User: The only tryptophan in this MaoC-like domain-containing protein lies on a helix, in a site that also takes in a strand and nearby loops. What does a nanobody need to bind there?

Target: MIHIPQIGDSLPEYFMEVTPESVYRYAEASGDYNPLHINEEFASSSQYGRTIAHGMLILGHLSDMLTTAFNENWINNGRLKIRFRSPVFIPNKVQTYGTVTKVAKNTGSILITCAVGCRDENNAEVLKGDAYITFG

Starting nanobody: QVKLQQSGGGLVQPGGSLRLSCAASESISNIYIMGWYRQAPGNQRELVATIRDSGSINYADSVKGRFTISRDNAKNTVYLQMNNLEPGDTAVYYCNLLEFENPEEAVLYWGQGTQVTVSS

Modelled complex:
């Protein structure tokens, strides 16, 4: 296993099914019962017309990829800058992705930059951004 | 760059109380969400509570009525008051900050983690 990431390295991808059941379990875990996510009748009159997944659920999966890739370095020193690009309609499948784009060495530390994001089953960008992880 | 410094935690008996603190290194003028998460050994990290810049609060069902999230804007600090603690609350607790530069762009920061152990 590489202890120091290199430019071009791919991060371990997460694949997640987004279903009414999984979204409801997230509502229970988070306490966020906004009917936009769980009530089809309510959502049908919204600007979206359908139920959508919690943005924080999707972001959490992207953060989980980074935890898998970088462990305590992500937890303690990581920073993620992202843009929300499109909603995730339910049901769906979402896939995270990431690639190391920069390795900057300083005295006593290494800063890793990754291009990261999530795509839905129609290949639409849901989240897109950069992660910054410091080793040292 | 915002940094989150956590404090509090420790060893406590069942039924006891602890208060965790998470201090941001700067005032946050943007829209934000701050939250507390926890991770027990062998488990995935789970959300515990969140508070928005507006003051809106959410709790995980497992901690409602026992935990209270609050903030002190003058100190840029968010607290988690944990009462009636149970062995199942044993975990490393993490705070985080999601700061929105605009409605579509956000930056996520994590605190360093604080151990809470509930044991007789």
């Amino acid at each position: 296993m590489i202890h120091i990431p290199q430019i071009g390295d791919s991060l371990p991808e997460y694949f997640m099914e987004v279903t009414p059941e999984s979204v409801y379990r997230y509502a229970e875990a988070s306490g966020d019962y906004n009917p936009l996510h769980i009530n089809e009748e309510f959502a049908s009159s919204s600007q979206y017309g359908r139920t959508i997944a919690h943005g924080m659920l999707i972001l959490g999966h992207l953060s989980d990829m980074l935890t898998t890739a970088f462990n305590e370095n992500w937890i303690n020193n990581g920073r993620l800058k992202i843009r929300f690009r499109s909603p995730v309609f339910i049901p769906n499948k979402v896939q995270t992705y990431g690639t190391v784009t920069k390795v900057a060495k300083n005295t006593g530390s290494i800063l890793i930059t990754c291009a990261v994001g999530c795509r839905d089953e129609n290949n639409a960008e849901v989240l897109k951004g950069d992660a910054y992880i410091t080793f040292g | 760059q915002v940094k989150l410094q956590q404090s509090g935690g420790g060893l406590v008996q069942p039924g006891g109380s602890l208060r965790l603190s998470c201090a941001a290194s700067e005032s946050i003028s943007n829209i934000y969400i701050m939250g507390w998460y926890r991770q027990a050994p062998g488990n995935q990290r789970e959300l515990v509570a969140t508070i928005r810049d507006s003051g809106s609060i959410n709790y995980a069902d497992s901690v409602k009525g026992r935990f209270t999230i609050s903030r002190d804007n003058a100190k840029n600090t968010v607290y988690l008051q944990m009462n009636n603690l149970e062995p199942g609350d044993t975990a490393v607790y993490y705070c985080n900050l999601l700061e929105f530069e605009n409605p579509e762009e956000a930056v996520l920061y994590w605190g360093q983690g604080t151990q809470v152990t509930v044991s007789s």

Model: Nothing here is measured in a lab, so structures and outcomes alike are computed. Numbering is sequential along each chain, with no antibody scheme.

The nanobody's CDR3 loop runs along the target strand, with E104, A106 and L108 forming backbone hydrogen bonds to target F84, I82 and L80. Framework residue W110 rests against that target tryptophan, W74.

User: What does R52F/S56N/F100Q do to the nanobody?

Model: R52 and S56 in CDR2 have no steady target contact, while F100 in CDR3 lies against target F84. The design ranks lower. It has no reliable placement on the target, so contacts cannot explain why.

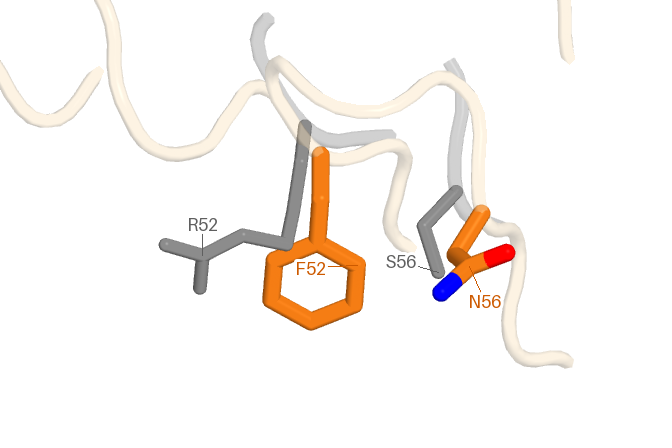
R52F and S56N overlaid on the earlier pose, with old side chains gray, new ones orange and target residues blue, though none is near enough to appear here. The close-ups each come from a single predicted structure, whose polar contacts are dashed; only those that persist from model to model count as bonds in the text.

User: And S56N/E99A/E104N?

Model: Of these three, only E104 steadily engages the target, through its backbone bond to F84. Predicted affinity is lower, with no dependable pose to single out a cause.

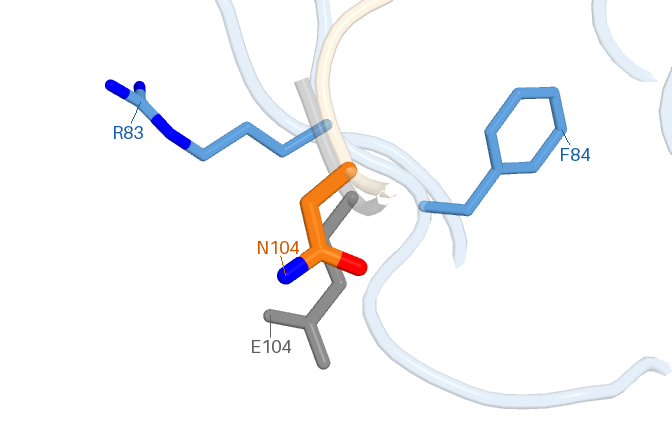
E104N beside target R83 and F84.

User: What about R52F/E101P/E104L?

Model: Besides R52 and E104, this changes CDR3's E101, which forms a salt bridge with target K81. The design is predicted to bind far worse. Its placement is uncertain, but proline removes that charge and may distort the loop.

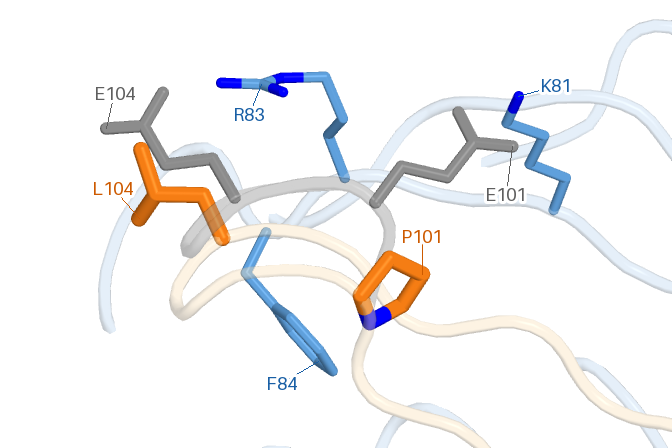
E104L and E101P near target K81, R83 and F84.

User: How does Y59F/L108A/Y109K fare?

Model: Y59 in CDR2 grazes target S30 and G31, while L108 and Y109 lean on target L80 and R79. The mutations are computed to be strongly unfavorable. No clear pose emerges, possibly because packing along the strand is lost.

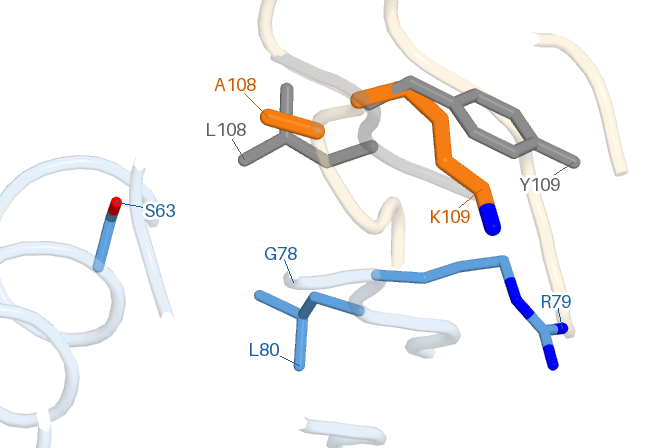
L108A and Y109K overlaid on the earlier pose, with target S63, G78, R79 and L80.

User: And E104V/V107I/L108I?

Model: All three line the target strand, with V107 against target R79 and K81. This ranks far lower, without a reliable pose. The new side chains all branch near the backbone and may fit poorly. The starting nanobody remains the best design so far.

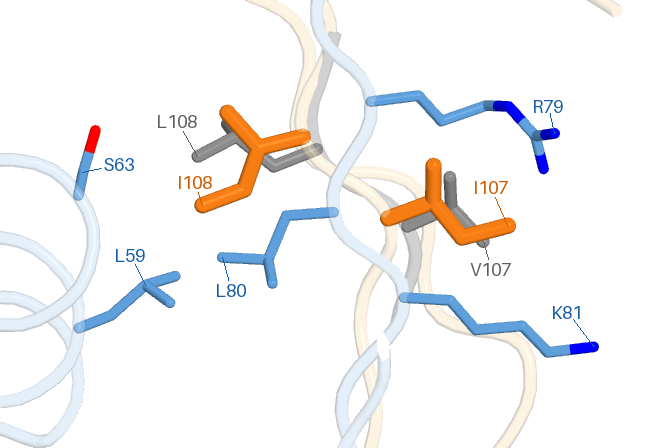
L108I and V107I overlaid on the earlier pose, near target L59, R79, L80 and K81.

User: What happens with L98V/F100Q/E104N?

Model: L98 in CDR3 touches target M56 and L59, and the other two meet target F84. Predicted affinity is higher, making this the best design so far.

The pose shifts: V98 and Q100 both contact target M56, and N104 keeps the backbone bond. Binder Y32 gains contacts with target D32 and M56, and binder R45 bonds to target T67, while some other framework contacts go. The new seating may explain the gain, but no single mutation can be credited.

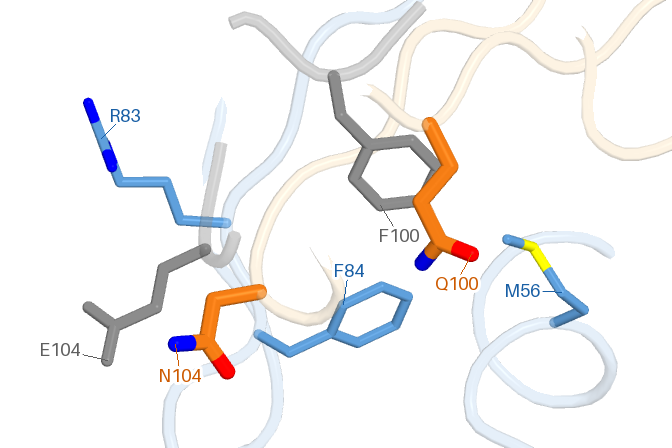
E104N and F100Q with target M56, R83 and F84.

User: Building on that, what about N58D/V107I/L108D?

Model: N58 in CDR2 bonds to target A29's backbone, V107 lies along the strand, and L108 touches target L59 while pairing with L80. This is expected to reduce affinity sharply. The pose is unresolved, but placing a carboxylate among hydrophobic residues is probably costly.

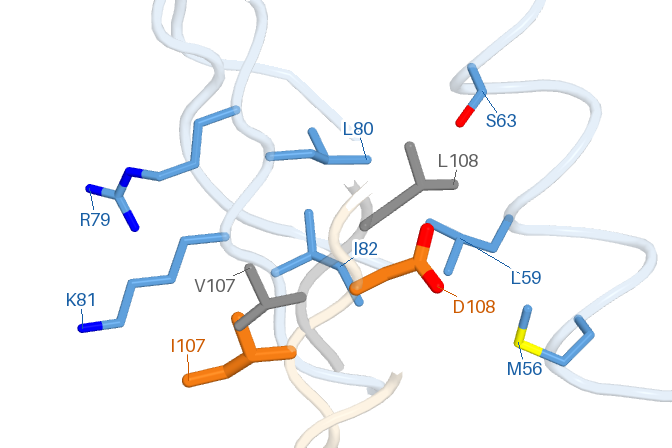
L108D and V107I near target L59, R79, L80 and K81.

User: And T50M/V107I/L108K?

Model: The same two CDR3 positions change along with CDR2's T50, which brushes target A29 and S30. The design ranks far lower and has no settled placement. A positive charge may suit position 108 no better than a negative one.

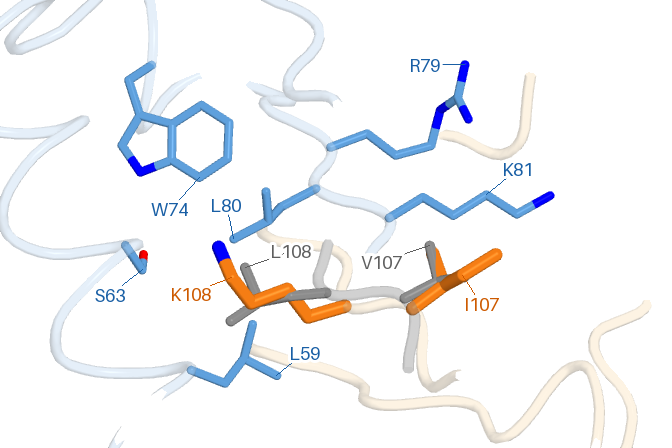
L108K and V107I overlaid on the earlier pose, near target L59, W74, R79 and L80.

User: What does L108Y do alone?

Model: It replaces the leucine beside target L59 and L80, and predicted affinity is far lower. No trustworthy pose remains, suggesting that this space cannot take a large ring with a polar tip.

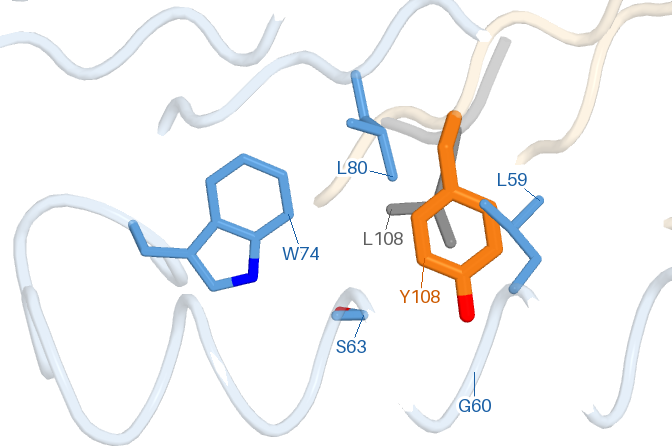
L108Y among target L59, S63, W74 and L80.

User: How about Y32D/N58S/L108F?

Model: Y32 in CDR1 contacts target D32 and M56, N58 holds target A29, and L108 meets target L59. The combination is computed to be very unfavorable, with no clear pose. A ring at 108 may again be too bulky, though the other mutations could contribute.

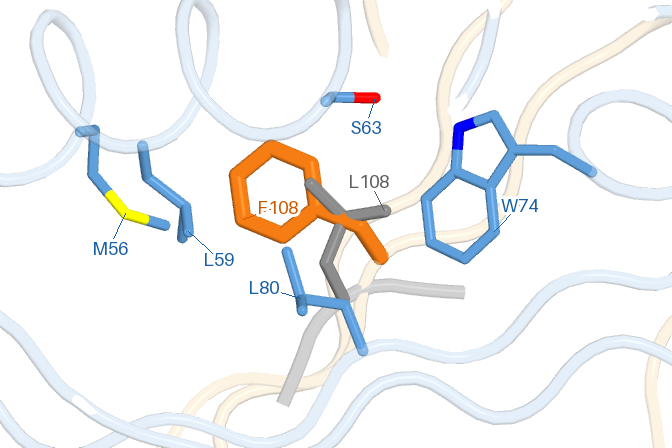
L108F among target M56, L59, W74 and L80.

User: And Y32M/N58L/A106Q?

Model: Alongside Y32 and N58, this alters A106, whose methyl tucks against target I82 and F84. It is predicted to bind far worse and cannot be placed reliably. Lost side-chain hydrogen bonds and a polar group at 106 are both plausible causes.

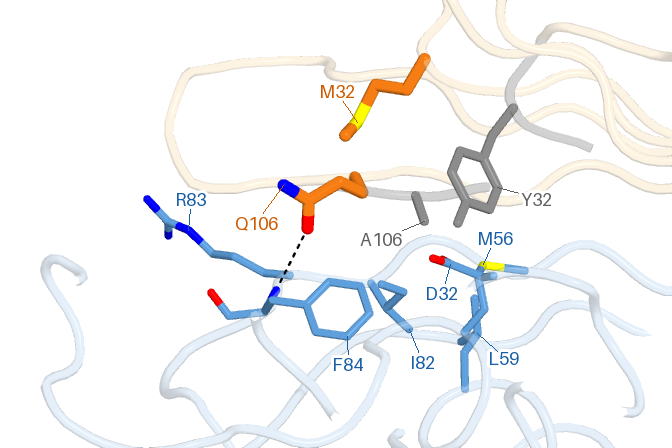
A106Q and Y32M near target D32, M56, I82 and F84.

User: What about A106E alone?

Model: Only the alanine against target I82 and F84 changes, and the design ranks far lower. The pose is uncertain, but these nonpolar neighbors probably cannot compensate for stripping water from a charge.

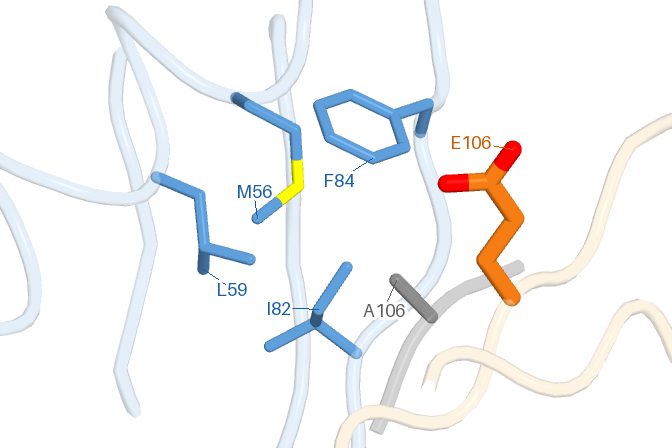
A106E with target M56, L59, I82 and F84.

User: And A106L?

Model: Swapping that same alanine for leucine is expected to reduce affinity, though less severely. Leucine keeps the backbone bond and packing with target I82 and F84. Elsewhere, binder E101 gains a salt bridge to target K81, but binder Y32 and R45 lose hydrogen bonds and Q100 leaves target M56. The extra bulk may nudge the interface out of its preferred fit.

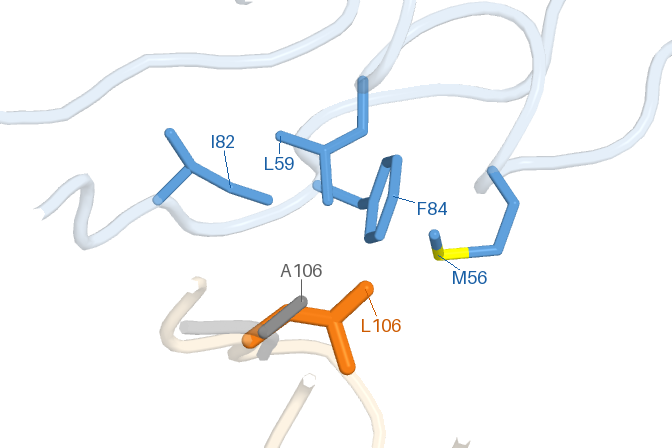
A106L with target M56, L59, I82 and F84.

User: What does R52F do by itself?

Model: R52 now just skims target S30, G31 and D32. Predicted affinity is far higher, and this becomes the best design so far.

F52 settles against target A29 and S30. Binder Y32 switches its hydrogen bond from target D32 to Y26, and binder Q39 and S54 gain bonds to target N71 and S30, although L108 and W110 each lose a target contact. A flat ring probably covers these small residues better than a flexible, charged arginine. The earlier designs containing R52F carry different mutations elsewhere, which may mask or prevent its benefit.

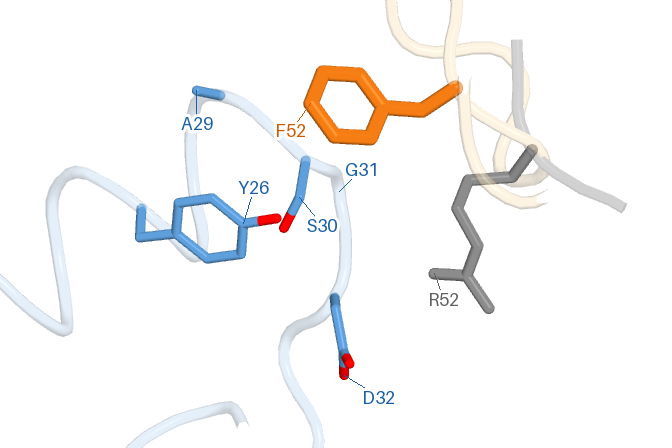
R52F beside target Y26, A29, S30, G31 and D32.

User: From there, what about F52L?

Model: This removes the ring lying on target A29 and S30, and the design is predicted to bind far worse. Leucine makes only glancing contact, and those three new hydrogen bonds disappear. Hydrophobicity alone seems insufficient without the ring's breadth.

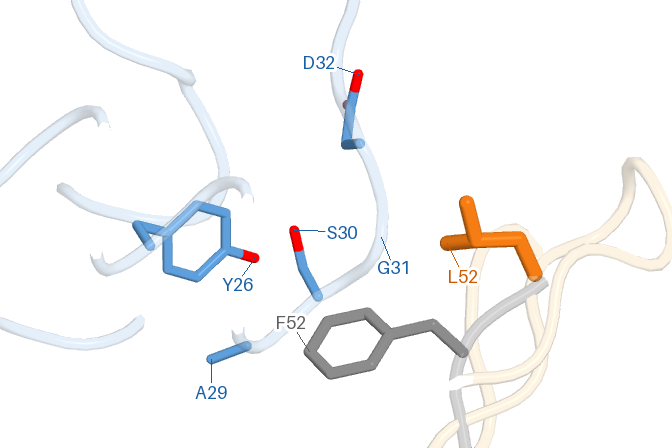
F52L beside target Y26, A29, S30, G31 and D32.

User: And E105W/A106S/Y109W?

Model: E105 forms a salt bridge with target R83, A106 nestles among target M56, I82 and F84, and Y109 rests on target R79. The design ranks far lower, with no dependable pose. Losing the charge pair or putting a hydroxyl in a nonpolar spot could each matter.

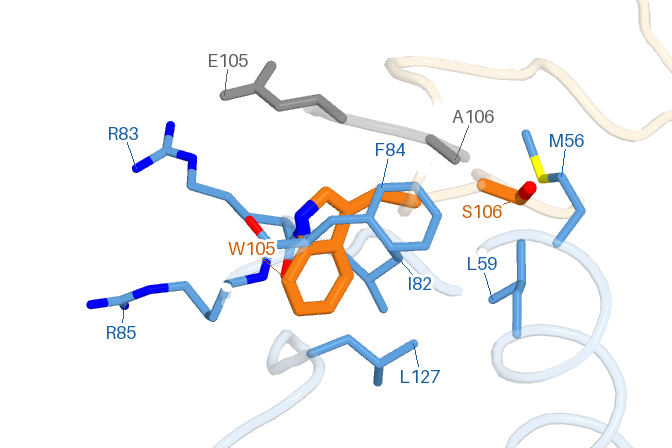
A106S and E105W overlaid on the earlier pose, near target M56, I82, R83 and F84.

User: How does N58F fare?

Model: N58 touches target A29 and bonds to its backbone. The mutation is computed to be strongly unfavorable. F58 finds no steady contact, and binder S54 loses touch with target G31. The amide probably anchors CDR2 through a bond that phenylalanine cannot make.

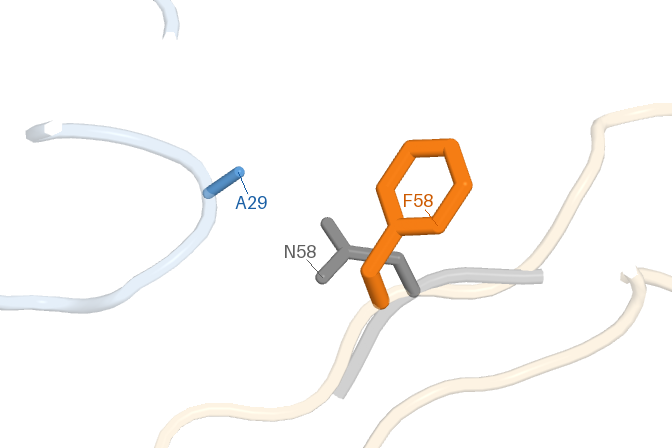
N58F beside target A29.

User: What about I33L/S56N/N102T?

Model: I33 in CDR1 and N102 in CDR3 have no steady target contact, while S56 now bonds to target A29's backbone. These mutations are expected to enhance affinity and are carried forward.

N56 bonds to target E28's backbone and lies against target S30 and G31, while L33 and T102 stay off the interface. Asparagine's longer reach may help in this pose, but it is never tested alone and also appears in two designs that rank lower.

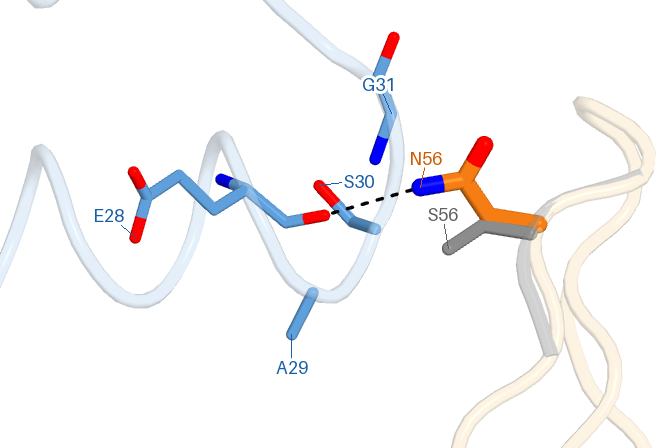
S56N with target E28, A29, S30 and G31.

User: Which design is best overall, and what does this target want?

Model: The best carries I33L/R52F/S56N/L98V/F100Q/N102T/E104N. It ranks far higher than the start, with a confidently predicted interface.

Final nanobody: QVKLQQSGGGLVQPGGSLRLSCAASESISNIYLMGWYRQAPGNQRELVATIFDSGNINYADSVKGRFTISRDNAKNTVYLQMNNLEPGDTAVYYCNLVEQETPNEAVLYWGQGTQVTVSS

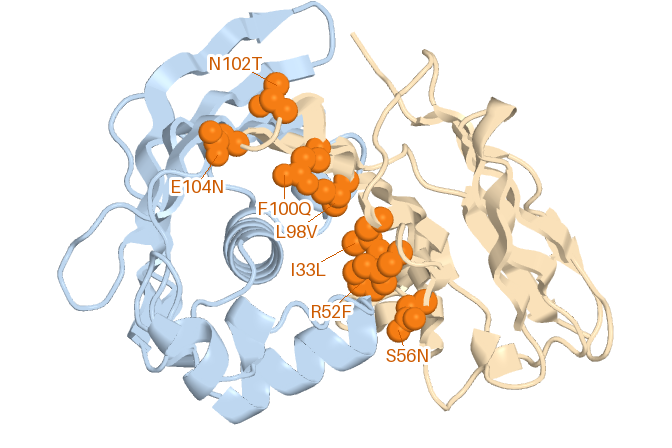
The final complex, with the target pale blue, the binder pale orange and mutated side chains as orange spheres.

The predictions favor a CDR3 whose backbone pairs with target L80, I82 and F84. They prefer a small nonpolar alanine at binder position 106 and leucine at 108, which ends up with W110 against target W74. Binder E101 and E105 complement target K81 and R83, and V98 and Q100 cover target M56, though none of these four is tested alone.

Against target E28 to G31, they favor an aromatic phenylalanine at binder position 52 and a hydrogen-bonding asparagine at 58, and perhaps at 56. They disfavor charge or bulk at 106, arginine or leucine at 52, and phenylalanine at 58. Every design that replaces L108 has far lower predicted affinity.